# A nanobody against an actinomycete IclR effector domain

The target is an IclR-ED domain-containing protein from Actinomycetes, and the sequence used here may be just one domain of it. The site takes in a group of helices near the N-terminus, their flanking loops and a neighbouring β-strand.

Target sequence: MPAHCTSTGKALLAMLTDDELHLLYPDERLIQLTPHSLGTRTELLDAVRTIRSRGFASSKEENEEGVASLAVALASTRSPRLAVNASLPLSRMSSATEQDILTRLVAAAEEIDHLLL

The binder is a 125-residue nanobody, which meets the site with its CDR loops and part of its framework.

Starting nanobody: QVQLQESGGGLVQAGGSLRLSCAASGRTSSLLPVGWFRKAPGKEREFVAAINFNPPKTYYADSVKGRFAFSRDNAKNTVYLQMNSLKPEDTAVYYCVAIAILYLGTGKPALSSYWGQGTQVTVSS

Both chains are numbered sequentially, without an antibody numbering scheme. All structures and binding outcomes here are computed predictions, not measurements. Each mutant is made from the best design so far and compared with it.

## The helical face and its rim

Gly35Glu changes a CDR1 glycine that only grazes target Leu23. The variant shows a large predicted loss of affinity. No reliable pose emerges, so there are no new contacts to read. A carboxylate pressed against a leucine, near the target's acidic Asp19 and Glu20, is probably both too bulky and poorly solvated.

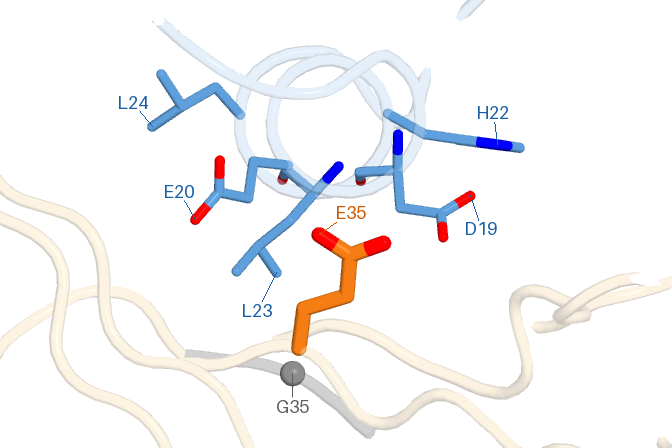
Gly35Glu, laid onto the earlier design's pose, near target Asp19, Glu20, His22, Leu23 and Leu24, with the old side chain gray, the new one orange and target residues blue. Dashes in these pictures mark polar contacts in a single prediction; the text goes by what most predictions agree on, which may be fewer bonds.

Leu111Gln alters a CDR3 residue that packs against target Leu12 and Leu16 and shares a backbone hydrogen bond with target Arg81. Its affinity is estimated to be lower than that of the starting design. Glutamine keeps these contacts and adds a hydrogen bond to the Leu12 backbone, but that apparently does not repay the cost of placing an amide among leucines.

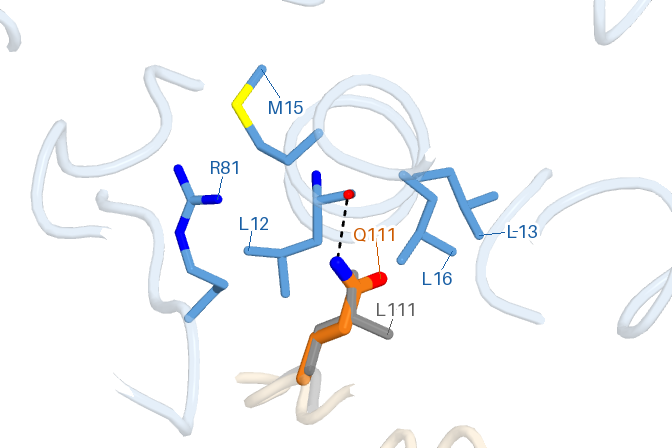
Leu111Gln with target Leu12, Leu13, Met15, Leu16 and Arg81.

Tyr103Phe removes the hydroxyl from a CDR3 tyrosine that hydrogen-bonds to the backbone of target Met1. The substitution leaves predicted affinity about the same. Phenylalanine only brushes Met1, while binder Leu111 picks up packing against target Arg81. A hydrogen bond to a presumably mobile chain end seems worth little here.

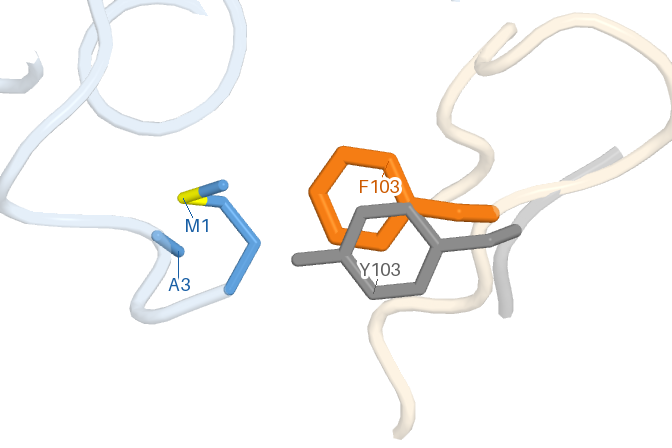
Tyr103Phe beside target Met1 and Ala3.

Tyr59His puts a smaller ring in CDR2, where the tyrosine rests on target Pro26 and Asp27. The prediction is parity. Histidine holds Pro26 but lets go of Asp27, and binder Asn52 also settles against Pro26, which may make up the difference.

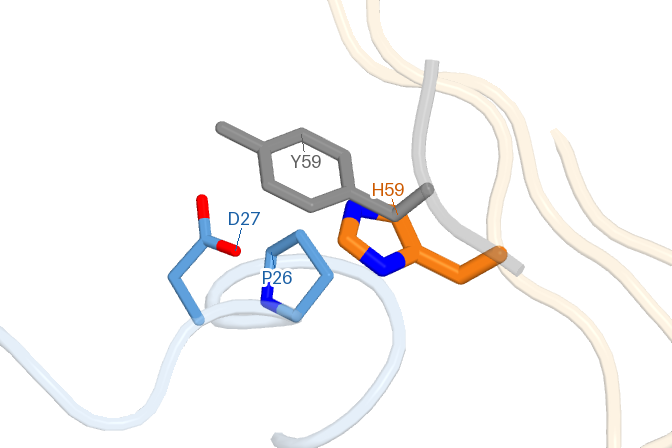
Tyr59His beside target Pro26 and Asp27.

## The strand edge and CDR3

Ser112Pro replaces a CDR3 serine that hydrogen-bonds to target Ser79. Affinity is estimated to fall far below that of the starting design, and the complex cannot be placed with confidence. Proline has no hydrogen to donate, and its ring may distort the backbone right beside the link between binder Leu111 and target Arg81.

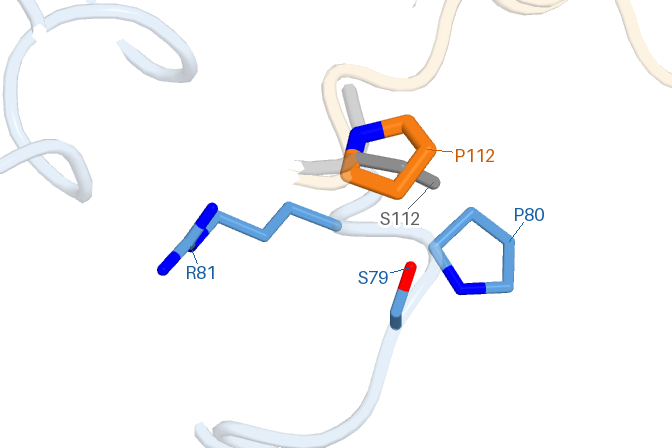
Ser112Pro with target Ser79, Pro80 and Arg81.

Pro109Ala changes a CDR3 proline that packs on target Thr8 and Leu12. Introduced into the binder, it improves predicted affinity and is carried forward. Ala109 makes a backbone hydrogen bond with target Ala83, and binder Gly107 makes another with target Asn85. Binder Lys108 loses its bond to Asn85, and binder Tyr103 moves its hydrogen bond from target Met1 to Thr6. The likely explanation is that removing the proline ring frees a backbone NH and lets CDR3 pair along the target's strand, much as in a β-sheet.

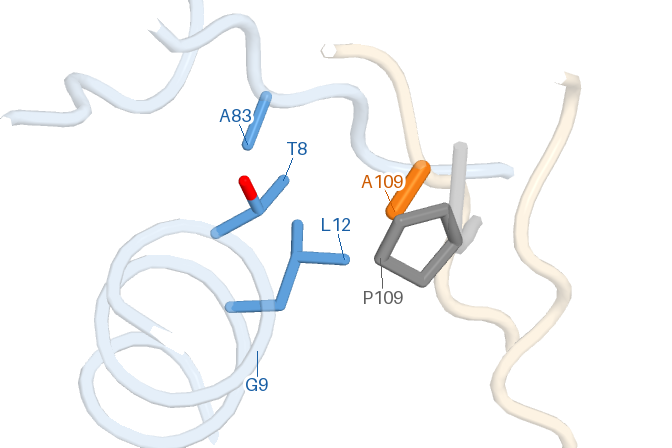
Pro109Ala among target Thr8, Gly9, Leu12 and Ala83.

Ala109His + Ala110Phe enlarges the residue paired with target Ala83 and its neighbour, which rests on target Pro80. This mutant brings a predicted loss of affinity. His109 hydrogen-bonds to target Met1, Thr6 and Thr8 and packs nearby, but the Ala83 pairing is gone; Phe110 stays on Pro80. Farther away, binder Phe47 and Ile99 lose target His22 and Leu23, respectively. The added bulk may shift the nanobody off its seat, though neither substitution can be singled out.

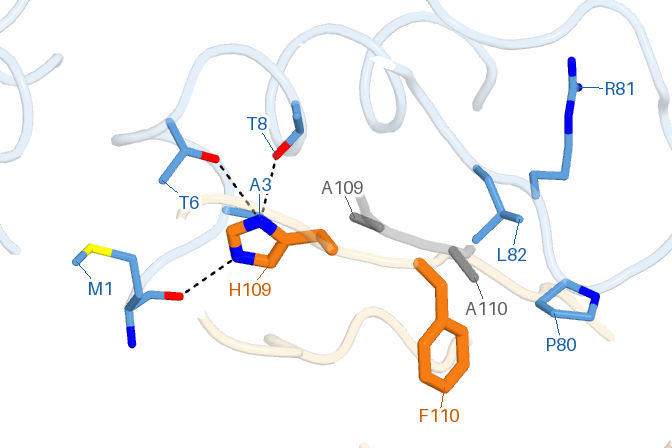
Ala109His + Ala110Phe with target Met1, Ala3, Thr6, Thr8, Pro80, Arg81 and Leu82.

Gly107Tyr adds a side chain where the glycine pairs through its backbone with target Asn85. Affinity is estimated to stay close to that of the best design so far. The pairing survives, with further bonds to Asn85 from the main chain of binder Tyr107 and Thr106. The ring finds no steady partner, suggesting that this position has room but works chiefly through its backbone.

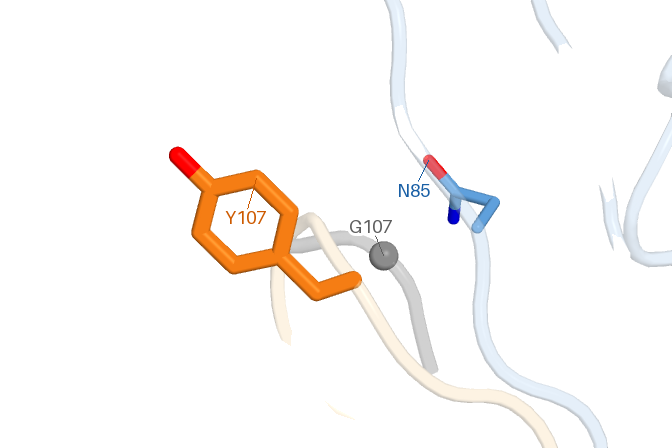
Gly107Tyr beside target Asn85.

Leu32Ile + Tyr103Pro changes a CDR1 leucine with no lasting target contact, along with the tyrosine that now packs on target Met1 and hydrogen-bonds to Thr6. Predicted affinity is conserved. Neither new residue engages the target, and binder Ser112 loses its bond to target Ser79. New packing of binder Ala50 on target Pro26 and binder Ile101 on target Leu13 may compensate. In this setting the tyrosine looks dispensable.

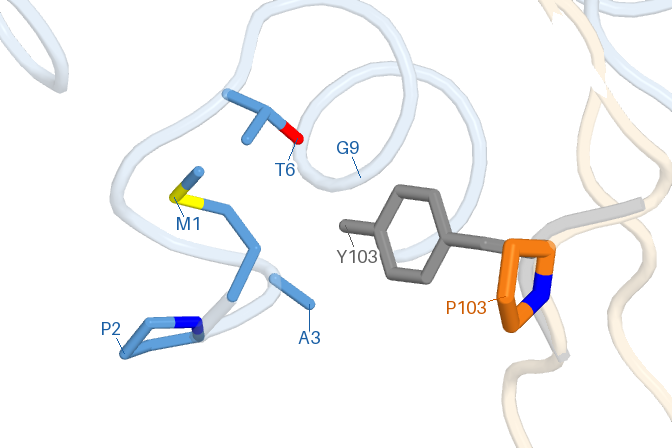
Tyr103Pro with target Met1, Pro2, Ala3, Thr6 and Gly9.

Gly107Arg + Leu111Ile changes the glycine paired with target Asn85 and the leucine that sits on target Leu12 and Leu16 while pairing with Arg81. The result is a predicted gain, and both substitutions are kept. Ile111 retains the leucine's contacts. The backbones of binder Arg107 and Thr106 add bonds to Asn85, and binder Lys108 packs on target Val84, while binder Tyr103 loses target Met1 and Thr6. Isoleucine is hydrophobic, unlike the earlier glutamine, and its β-branching may favor an extended strand. The credit cannot be divided, however, and similar Asn85 bonds appeared with Tyr107 without a gain.

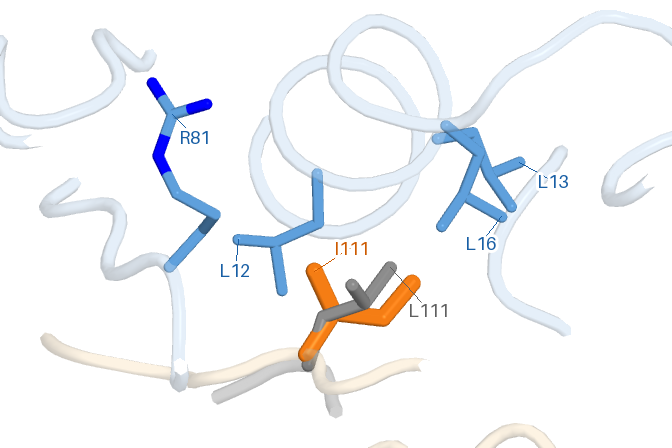
Leu111Ile with target Leu12, Leu13, Leu16 and Arg81.

Ala109Ser + Ser112Arg alters the alanine paired with target Ala83 and the serine that bonds to target Ser79 and now also touches Pro80. Affinity is estimated to be far lower than that of the best design so far. Both positions keep their contacts, and Arg112 adds packing on Ser79. However, the added Asn85 bonds from binder Thr106 and Arg107 disappear, as does the packing of binder Ile99 on target Leu23. Either substitution could strain the pairing, but the contacts do not fully explain so large a drop.

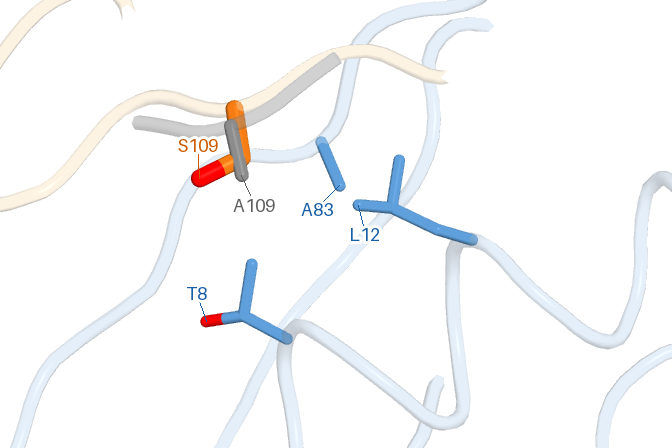
Ala109Ser with target Thr8, Leu12 and Ala83.

## The hydrophobic surface of the helices

Ile99Leu moves a methyl branch in a CDR3 residue that packs against target Leu16, Glu20, Leu23 and Leu24. Introduced into the binder, it compromises predicted affinity. Leucine touches the same residues, while binder Pro33 gains target Leu23 and binder Lys57 forms a salt bridge with target Asp27. These contacts do not account for the loss; isoleucine's shape may simply fit better.

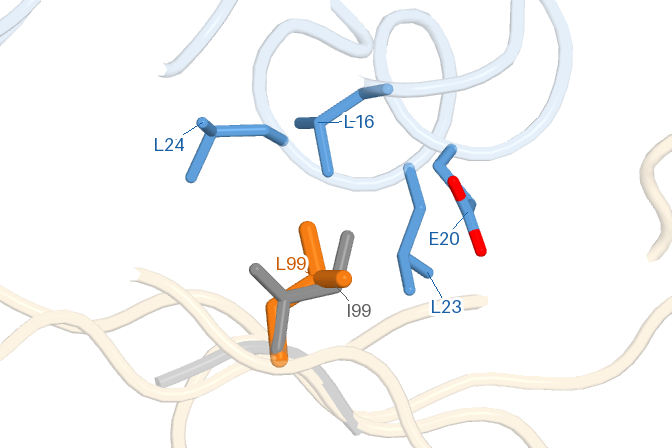
Ile99Leu against target Leu16, Glu20, Leu23 and Leu24.

Lys108Val shortens a CDR3 side chain that lies on target Val84. The prediction is essentially no change in affinity. Valine only skims target Ala83, Val84, Asn85 and Ile112. Around target Leu23, binder Phe47 and Ala50 gain packing as binder Ile99 loses it. The lysine's charge and length both seem to matter little, and the best design so far retains Lys108.

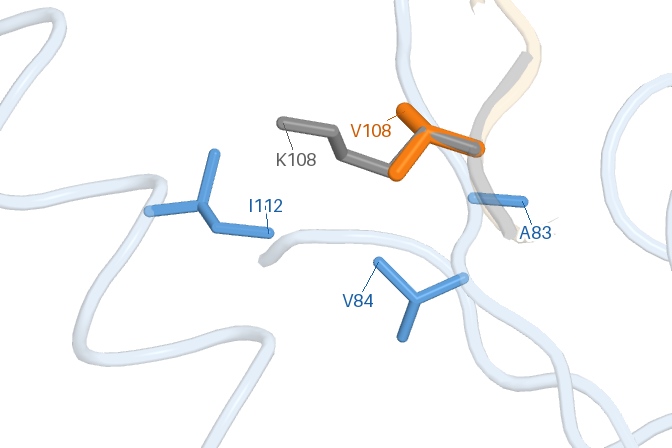
Lys108Val near target Ala83, Val84 and Ile112.

Ile101Phe enlarges a CDR3 residue that by now only just reaches target Ala3 and Leu12. Affinity is estimated to be higher than that of the best design so far, and Phe101 stays. Its ring packs on target Ala3, Gly9 and Leu12, probably filling the space left by the small alanine and glycine. Binder Tyr103 also returns to the target, packing on Met1 and hydrogen-bonding to Thr6 and the Pro2 backbone.

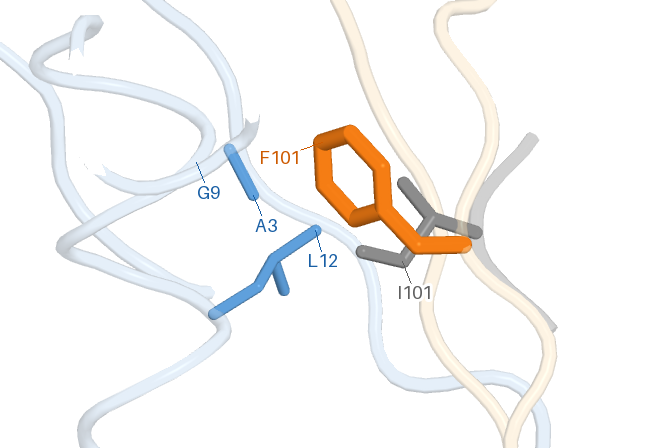
Ile101Phe against target Ala3, Gly9 and Leu12.

Tyr103Pro now comes alone, replacing a tyrosine that packs on target Met1 and Thr6 and hydrogen-bonds to Thr6 and the backbone of Met1 and Pro2. Here the substitution weakens predicted affinity. Proline has no steady target contact, and the effect spreads: binder Phe101 loses target Gly9, binder Thr106 loses target Asn85, and binder Ala109 loses its packing on target Thr8. Proline was tolerated earlier alongside Leu32Ile, so the tyrosine probably matters more once it is well seated next to Phe101.

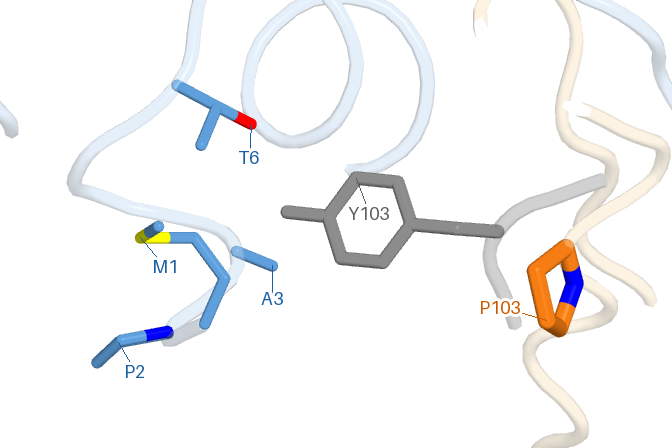
Tyr103Pro with target Met1, Pro2, Ala3 and Thr6.

Asn52His changes a CDR2 asparagine that touches target Pro26. The variant gives a predicted gain and becomes the best design so far. Histidine keeps Pro26, adds packing on target Leu24 and hydrogen-bonds to the backbone of target Leu23. Binder Lys57 regains its salt bridge to target Asp27, though binder Ile99 loses target Leu16. An imidazole plausibly suits this helix end because it offers both a flat packing face and a donor for an exposed carbonyl.

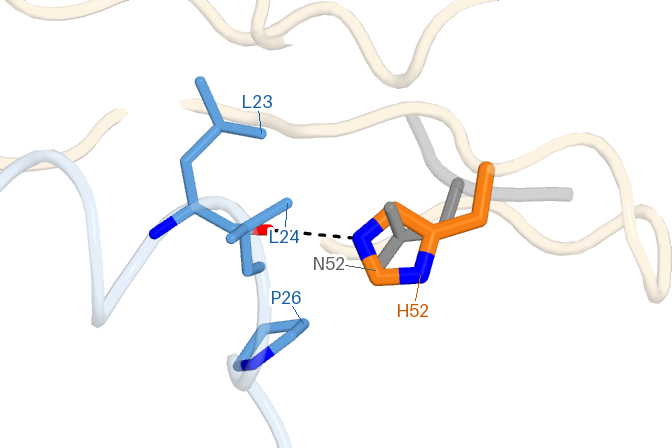
Asn52His with target Leu23, Leu24 and Pro26.

Gly35Tyr places an aromatic ring at the CDR1 glycine that lies just within reach of target Leu23. Affinity is estimated to be far lower than that of the best design so far. Tyrosine does pack on target Leu23 and Leu24, but binder Pro33, Phe37 and Phe47 lose target Leu24, Asp19 and His22, respectively. The ring seems to wedge the surfaces apart. Taken with the glutamate result, this points to a lack of room.

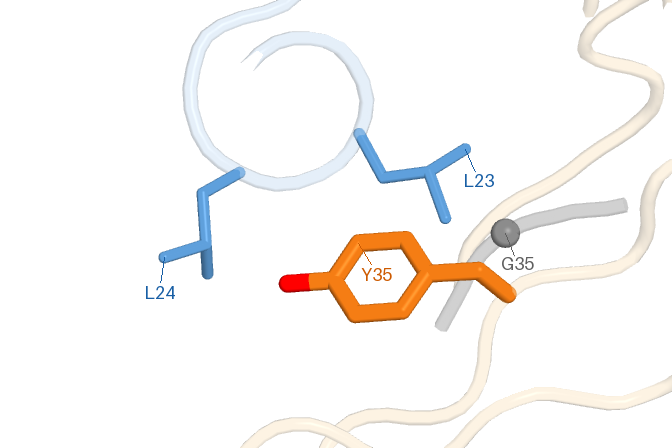
Gly35Tyr against target Leu23 and Leu24.

## The assembled interface

The best design overall carries Asn52His + Ile101Phe + Gly107Arg + Pro109Ala + Leu111Ile. Its interface is modelled with confidence, and its predicted affinity is far higher than that of the starting nanobody.

Final nanobody: QVQLQESGGGLVQAGGSLRLSCAASGRTSSLLPVGWFRKAPGKEREFVAAIHFNPPKTYYADSVKGRFAFSRDNAKNTVYLQMNSLKPEDTAVYYCVAIAFLYLGTRKAAISSYWGQGTQVTVSS

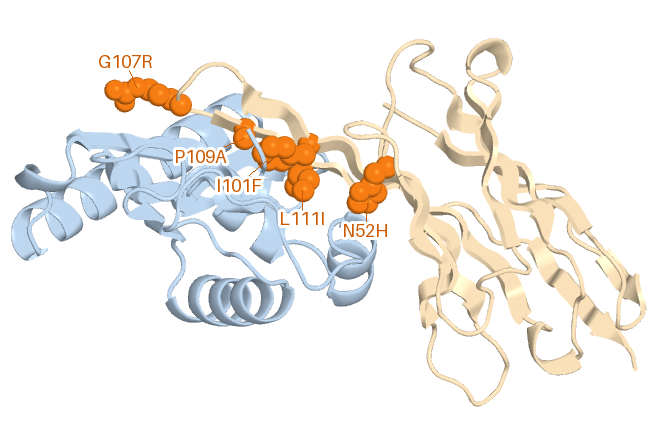
The whole final complex, with the target pale blue, the binder pale orange and the side chains that differ from the start as orange spheres.

## What this target wants from a binder

The predictions favor a CDR3 that pairs with the target's strand, with binder positions 107, 109 and 111 bonding through their backbones to target Asn85, Ala83 and Arg81. Position 109 does best as alanine, small and with a free NH. Position 111 prefers an aliphatic side chain against target Leu12 and Leu16, and serine is the safest choice at 112. Binder positions 59, 107 and 108 appear more tolerant.

On the helices, the predictions favor isoleucine at binder 99, phenylalanine at 101 over target Ala3 and Gly9, and tyrosine at 103 once that phenylalanine is present. Histidine at binder 52 suits the helix end at target Leu23. Binder Phe37, Arg45, Phe47 and Trp115, never varied here, complete the interface around target Asp19, Glu20, His22 and Leu23.

The predictions disfavor large side chains at binder Gly35, proline at 109 or 112, a polar amide at 111, and the paired enlargements tried at 109 with 110 or 112. New contacts at one position appear to help only when the strand pairing and the close fit around target Leu23 survive.